User: The target is a DUF930 domain-containing protein from Hyphomicrobiales: MILTPSRIAQIVFAATLAATGSAAQAASHSDEQILKLAPNARMEQRCNARAMGVIGREHKGLRPDELVAYAYADTVINGGTIRAPGAAVRSGGKWYHLSYACQTADSGTEVKAFDYALGTVIPRAEWAEHFLVP

The starting minibinder is: GGGKPLKEKEIAGFTVQFFASEKPIYMIVDIIAPDGITKVLPIRSREQLEAVKRRTRQALILSEEELNEIFKEMEEFFKKHVEERKAQ

Predicted complex (target, then binder):
């Protein structure tokens, strides 16, 4: 029974129920038997969770609670690396432009390196066209 | 979204949860797998529904028949909670 579902990071949308921003083990054997997400989807999920965690730690006053990796541009995946040049992250009812680069291993189950640049607040008038909600 | 879904179904080993908003009108679909949850985007238009379907196909390991079951449920929910509501 997985118990500590509610730390802080309410995983992205849908409430962190699937415990996902987190405990992905290396998918070296038993995890492959239950893996239902494609590797690229796992990679994006893990990298988005890492992004919100790092931003929250490095920017006082921000508590990221949602991230759209492809709000303004598609993600670019090459091998174990995902780049999100047009991402958006929400904190405190505001959405911010975000770009990130994230390197993973083990079929997207472990984040090895992560870099980002946090941009300006996204005008509310742009939200509907870019998958952003309050 | 948080909260309780308006509809939930088990399809092909996934728990698929549907949420709706009235102000503004949109829907959200959460697809929960044993190894994680697909990030779900708000769907406000037919164009966005089709984009979500494309991303879902890329994100999940299932047969076409299983994907079509999920897509059928998405379509049904979209018609009822987004399309019909906007037409009123």
């Amino acid at each position: 029974m997985i118990l500590t579902p509610s730390r802080i990071a309410q995983i992205v949308f849908a409430a962190t129920l699937a415990a996902t921003g987190s405990a992905a083990q290396a998918a070296s054997h038993s995890d492959e038997q239950i893996l239902k997400l494609a590797p690229n989807a796992r990679m994006e999920q893990r990298c988005n969770a890492r992004a919100m965690g790092v931003i929250g730690r490095e920017h006082k006053g921000l508590r990221p609670d949602e991230l759209v990796a492809y709000a303004y541009a598609d993600t670019v995946i090459n091998g174990g690396t995902i780049r999100a040049p047009g991402a958006a992250v929400r904190s405190g009812g505001k959405w911010y432009h975000l770009s990130y680069a994230c390197q993973t291993a083990d079929s997207g189950t472990e984040v090895k390196a992560f870099d980002y640049a946090l941009g300006t607040v996204i005008p509310r008038a742009e939200w509907a066209e870019h998958f952003l909600v309050p | 979204g948080g909260g309780k879904p308006l509809k939930e179904k088990e399809i092909a080993g996934f728990t698929v949860q549907f949420f709706a908003s009235e102000k503004p009108i949109y829907m959200i679909v959460d697809i929960i797998a044993p190894d994680g949850i697909t990030k779900v985007l708000p769907i406000r238009s037919r164009e966005q529904l089709e984009a979500v379907k494309r991303r879902t196909r890329q994100a999940l390991i299932l047969s076409e028949e299983e994907l079509n079951e999920i897509f059928k449920e998405m379509e049904e929910f979209f018609k009822k909670h987004v399309e019909e509501r906007k037409a009123q």

Reply: Every structure and binding outcome here is a computational prediction rather than a measurement.

User: Characterise the effect of the binder mutations Ile37 to Lys and Val40 to Arg.

Reply: Neutral: predicted binding is about the same, so the starting design remains the template. Arg40 adds a salt bridge to target Glu66. Position 37 trades a backbone hydrogen bond to target Gln45 for packing, but puts a positive charge near target Arg46. Attraction and repulsion may cancel.

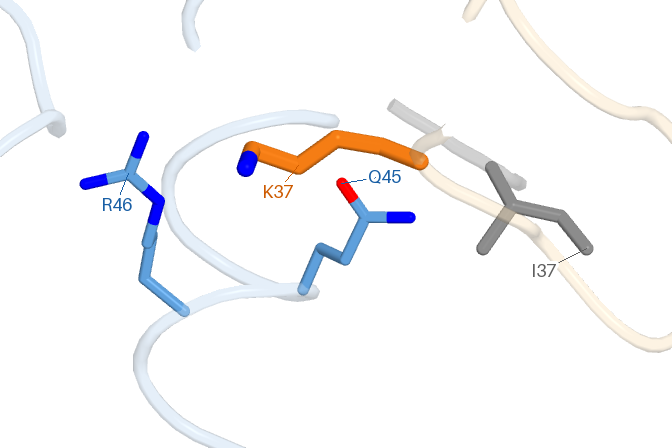
Ile37 to Lys, old side chain in gray and new in orange, with target Gln45 and Arg46 in blue. Each close-up shows one of several predicted models, with close polar atoms joined by dashes; only those that persist from model to model count as bonds in the text.

User: Are Phe14 to Tyr and Asp35 to Thr likely to hurt the interaction?

Reply: Yes, they are predicted to hurt it. Phe14 lies against target Lys36, while Asp35 hydrogen-bonds to the backbone of target Lys36 and Leu37. The variant has no reliable placement, so neither mutation can be singled out.

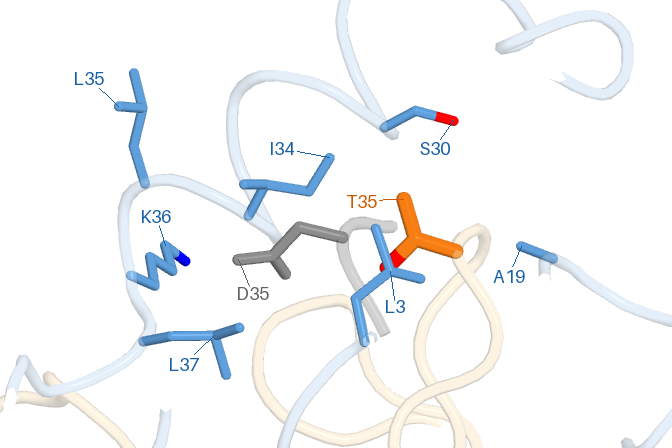
Asp35 to Thr, with target residues including Leu35, Lys36 and Leu37.

User: Tell me what Lys39 to Leu does to affinity.

Reply: It raises predicted affinity greatly, and this variant becomes the template. Lysine at this strand position hydrogen-bonds to the backbone of target Leu67; leucine instead nestles against target Leu37 and Gln45, suggesting a site better suited to a nonpolar side chain. The binder shifts, bringing its Tyr26 onto target Pro134 and its Ala51 onto target Phe131.

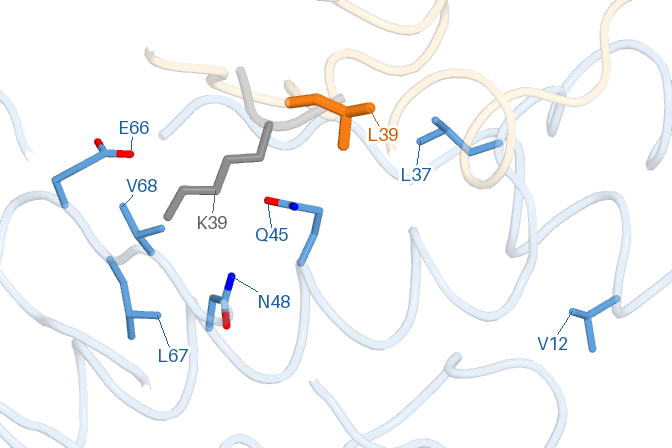
Lys39 to Leu, with target residues including Leu37, Gln45 and Leu67.

User: Characterise the effect of Tyr26 to Met with Arg55 to Gln.

Reply: Unfavourable: predicted binding suffers badly. In the template, Tyr26 covers target Val133 and Pro134, while Arg55, on a helix, forms a salt bridge with target Glu44 and leans on target Tyr70. Either loss could matter, and the variant's contacts are uncertain.

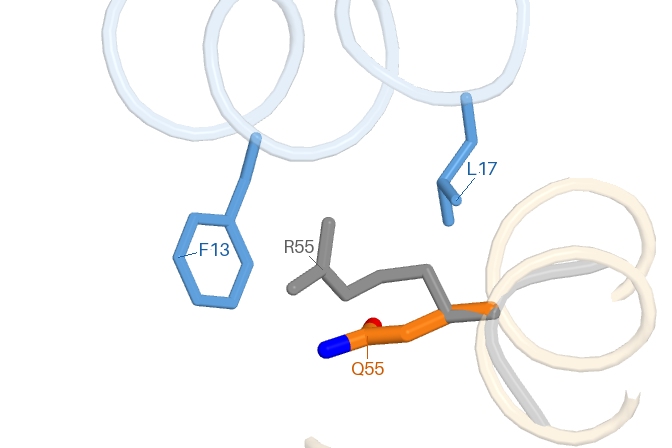
Arg55 to Gln, with target Phe13 and Leu17.

User: Is Pro24 to Glu likely to hurt?

Reply: No, the modelled interaction stays about the same. This loop position keeps touching target Pro134 and gains a salt bridge to target Arg124 as the binder shifts. The mutation is not carried forward.

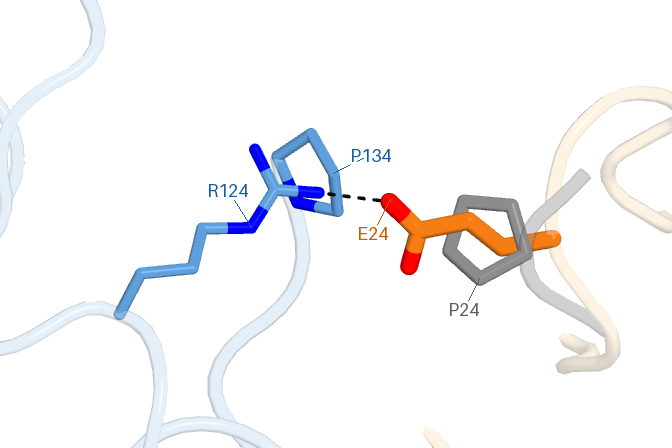
Pro24 to Glu, with target Arg124 and Pro134.

User: What does Arg55 to Ile do to affinity?

Reply: It lowers predicted affinity sharply. Isoleucine still meets target Tyr70 but cannot pair with target Glu44, and binder Asp35 loses a salt bridge to target Arg42. Packing alone appears insufficient at position 55.

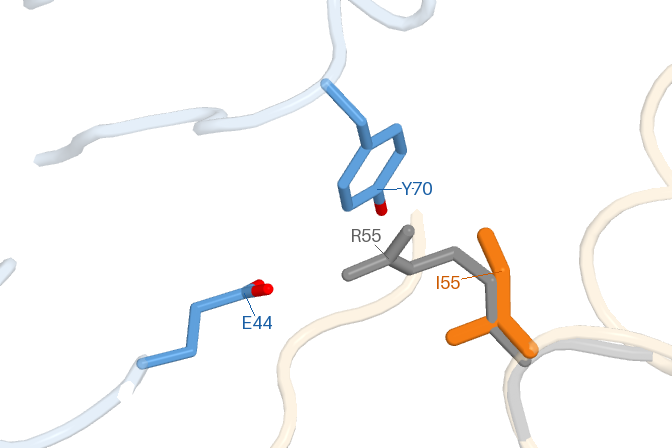
Arg55 to Ile, with target Glu44 and Tyr70.

User: Characterise the effect of Ile61 to Ala.

Reply: Unfavourable: computed binding suffers greatly. Ile61, in a loop, rests on target Lys36 and Ala38. Alanine meets target Leu37 and Pro39 instead, and its backbone hydrogen bond moves from target Lys36 to Leu37. Binder Phe14 also loses target Lys36. Isoleucine's bulk may hold the loop in register.

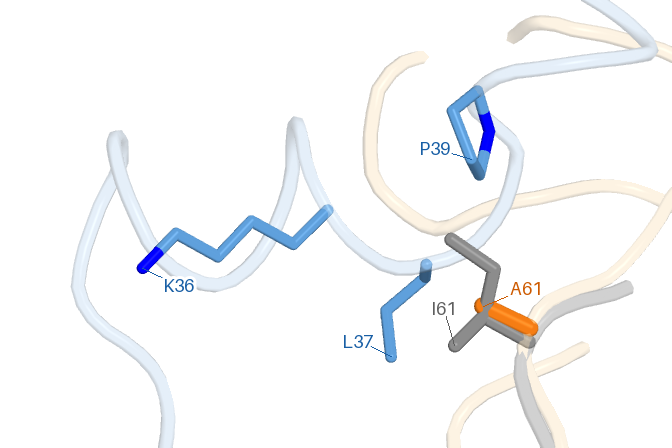
Ile61 to Ala, with target Lys36, Leu37 and Pro39.

User: Would Pro24 to Ile hurt the interaction?

Reply: Yes, it is predicted to hurt it severely. Both side chains sit against target Pro134, so the contacts do not explain the drop.

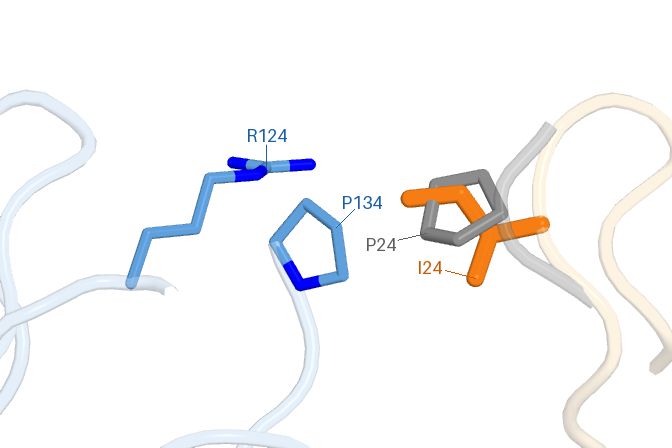
Pro24 to Ile, with target Arg124 and Pro134.

User: Tell me what Arg55 to Glu does to affinity.

Reply: It lowers expected affinity steeply, leaving no dependable bound arrangement. A negative charge replaces the positive partner of target Glu44. Glutamine, isoleucine and glutamate all lack that positive charge, which plausibly links their results.

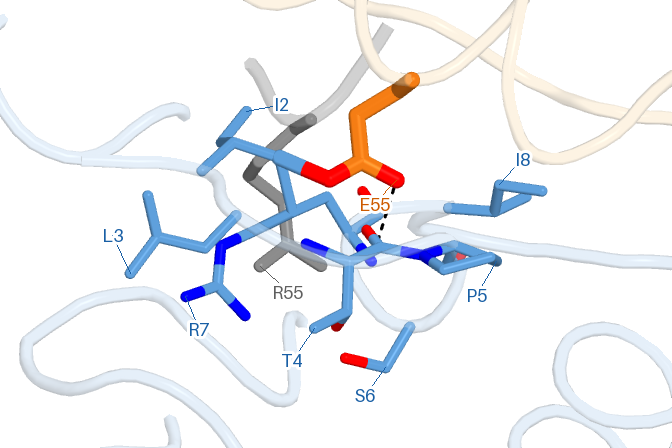
Arg55 to Glu, with target residues Ile2 through Ile8.

User: Characterise the effect of Pro34 to Phe with Ile61 to Trp.

Reply: Unfavourable: predicted binding suffers. Phe34 reaches target Ser30 and Gln33, where proline has no lasting contact. Trp61 keeps isoleucine's partners and adds target Pro39. However, binder Asp35 loses its salt bridge to target Arg42, which may outweigh the added packing.

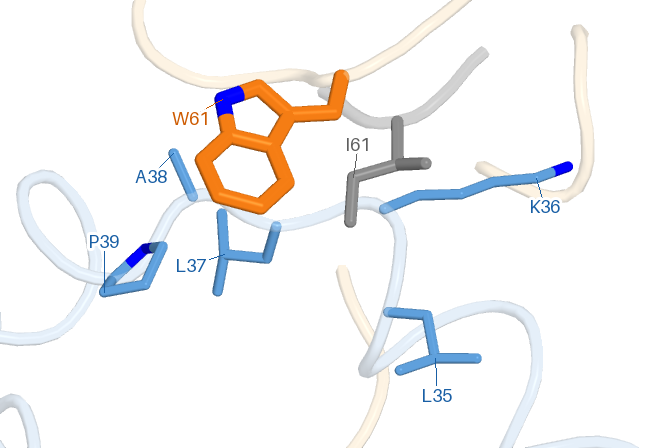
Ile61 to Trp, with target residues Leu35 through Pro39.

User: Are Ala33 to His and Ile61 to Tyr likely to hurt?

Reply: Yes, the modelled interaction weakens. Unlike alanine, His33 engages target Gln33, Ile34 and Leu37, and Tyr61 adds target Pro39. These gains do not explain the decline. An aromatic ring may fit position 61 poorly, though neither ring is tried alone.

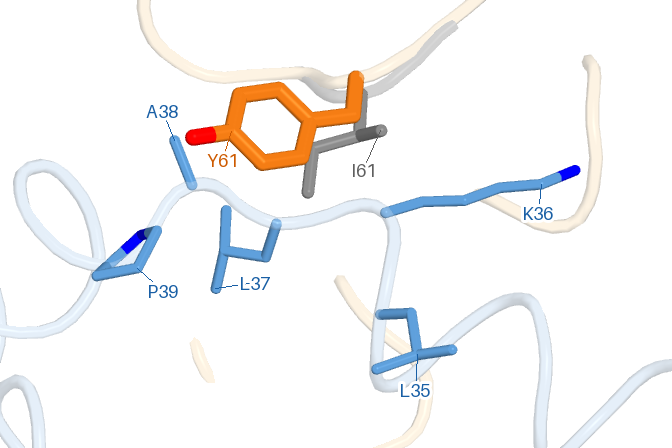
Ile61 to Tyr, with target residues Leu35 through Pro39.

User: What does Pro24 to Val do to affinity?

Reply: It lowers predicted affinity greatly. The binder shifts, and valine only grazes target Pro134. Since glutamate is tolerated and isoleucine is not, branching next to the backbone may disturb this loop.

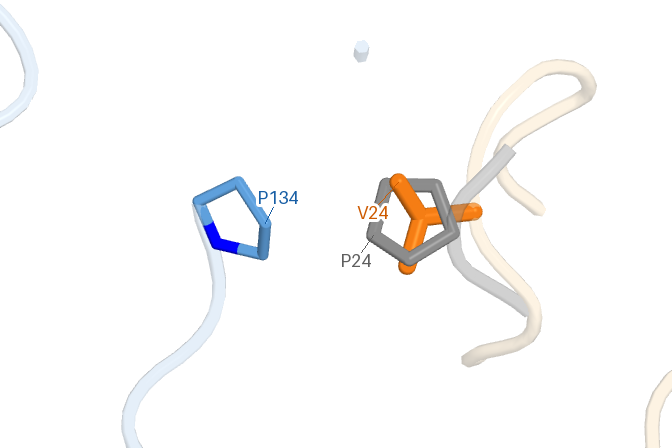
Pro24 to Val, with target Pro134.

User: Characterise the effect of Leu41 to Tyr with Gln48 to Arg.

Reply: Unfavourable: computed binding suffers heavily. Leu41 just brushes target Tyr70, while Gln48 hydrogen-bonds to the backbone of target Ala128 and lies against target Phe131. The larger replacements may crowd the interface, but the variant cannot be placed reliably enough to tell.

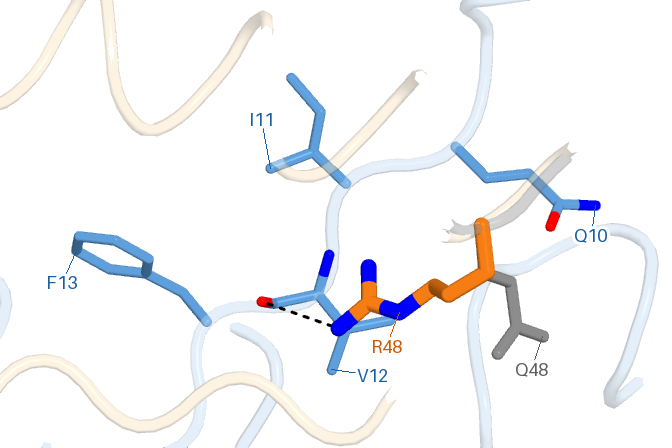
Gln48 to Arg, with target residues Gln10 through Phe13.

User: Is Leu39 to Met likely to hurt?

Reply: No, the predicted interaction stays about the same. Methionine touches target Leu37 and Gln45 more lightly, but being nonpolar may be enough here. The template keeps leucine.

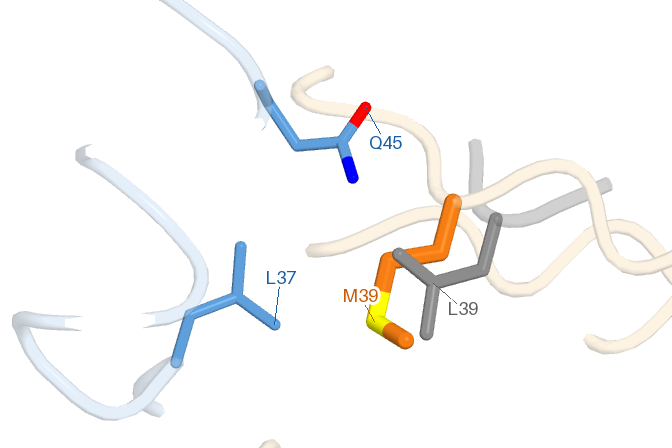
Leu39 to Met, with target Leu37 and Gln45.

User: Tell me what Pro42 to Asn and Arg44 to Trp do to affinity.

Reply: They raise predicted affinity, and both enter the template. Strand residue Asn42 retains proline's contact with target Phe131 and adds hydrogen bonds to that residue's backbone and to target Glu66. Loop residue Trp44 keeps arginine's hydrogen bond to the backbone of target Leu132, and extends its packing from target Ala128 and Val133 to Phe131, Leu132 and Pro134. A broad ring plausibly suits this nonpolar stretch, but either mutation could supply the gain.

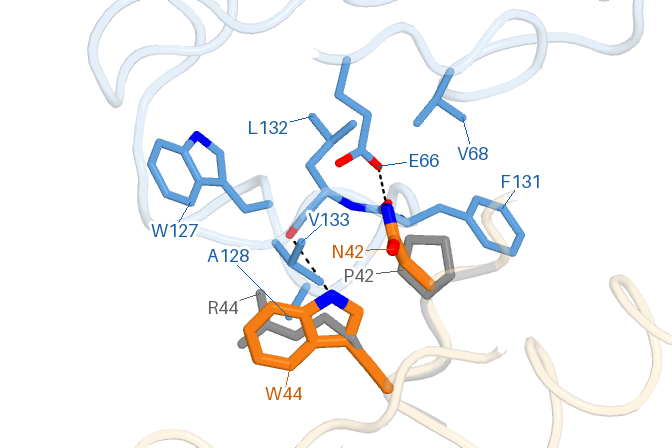
Pro42 to Asn and Arg44 to Trp, with target residues including Glu66, Ala128, Phe131, Leu132 and Val133.

User: Characterise the effect of Gly1 to Glu with Gly13 to Tyr.

Reply: Neutral: predicted binding is essentially unaltered, and the template stands. Position 1 swaps a faint contact with target Arg7 for faint ones with target Arg90 and Pro134. Position 13 has no consistent partner with either residue.

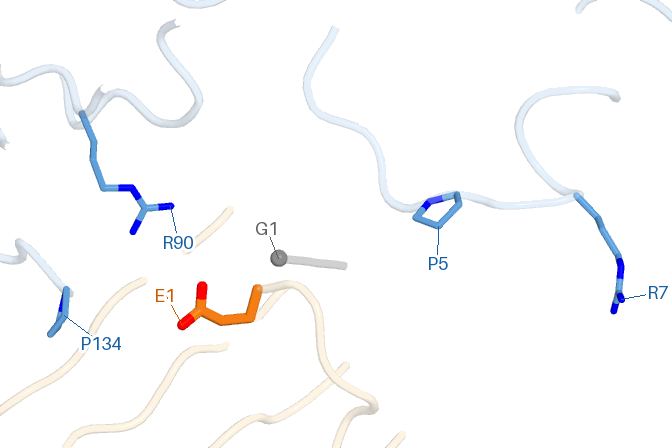
Gly1 to Glu, with target Pro5, Arg7, Arg90 and Pro134.

User: Would Phe14 to Ile hurt the interaction?

Reply: No, it is expected to stay about the same. Either side chain rests on target Lys36, so a ring seems unnecessary at this strand position. As the binder shifts, its Pro34 gains target Lys36, while its Trp44 and Val52 lose target Phe131. The template keeps phenylalanine.

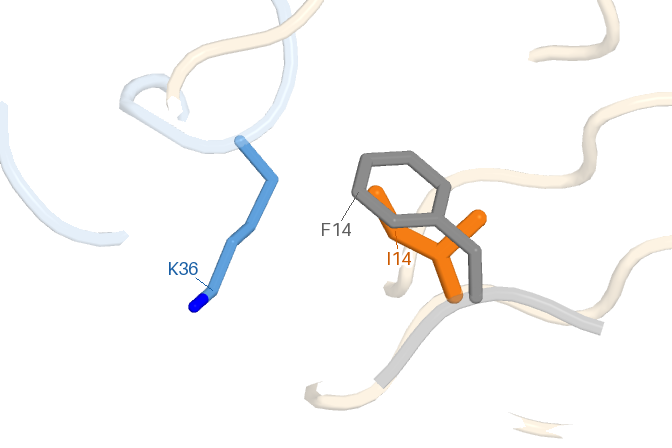
Phe14 to Ile, with target Lys36.

User: Which design ranks best overall?

Reply: The template carrying Lys39 to Leu, Pro42 to Asn and Arg44 to Trp, predicted to bind far better than the start: GGGKPLKEKEIAGFTVQFFASEKPIYMIVDIIAPDGITLVLNIWSREQLEAVKRRTRQALILSEEELNEIFKEMEEFFKKHVEERKAQ

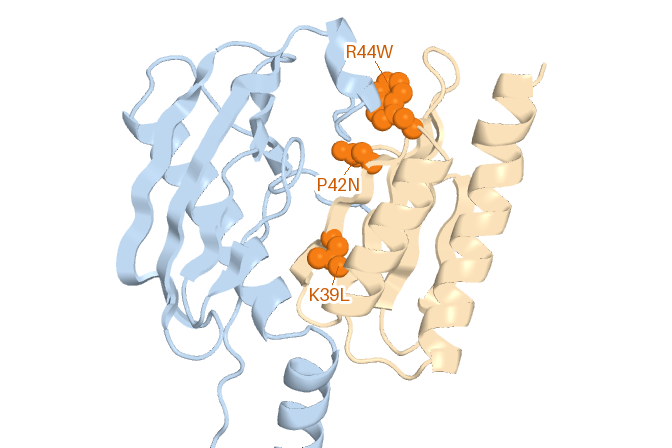
The whole complex, with the target in pale blue, the binder in pale orange and the mutated side chains as orange spheres.

User: What does this target want from a binder?

Reply: The predictions favour a nonpolar side chain, leucine or methionine, at binder position 39 against target Leu37 and Gln45. They favour arginine at 55 to pair with target Glu44, and isoleucine at 61 alongside target Lys36 to Ala38. Binder Asn42 and Trp44 are favoured as a pair, supplying hydrogen bonds and broad packing around target Phe131 to Pro134, where binder Tyr26 and Gln48 also sit. Position 14 accepts phenylalanine or isoleucine, and position 24 proline or glutamate.

The predictions disfavour lysine at 39, losing the positive charge at 55, isoleucine or valine at 24, and alanine at 61. Aromatic residues at 61 look doubtful too, though only in paired mutations. Extra contacts alone do not ensure better predicted binding.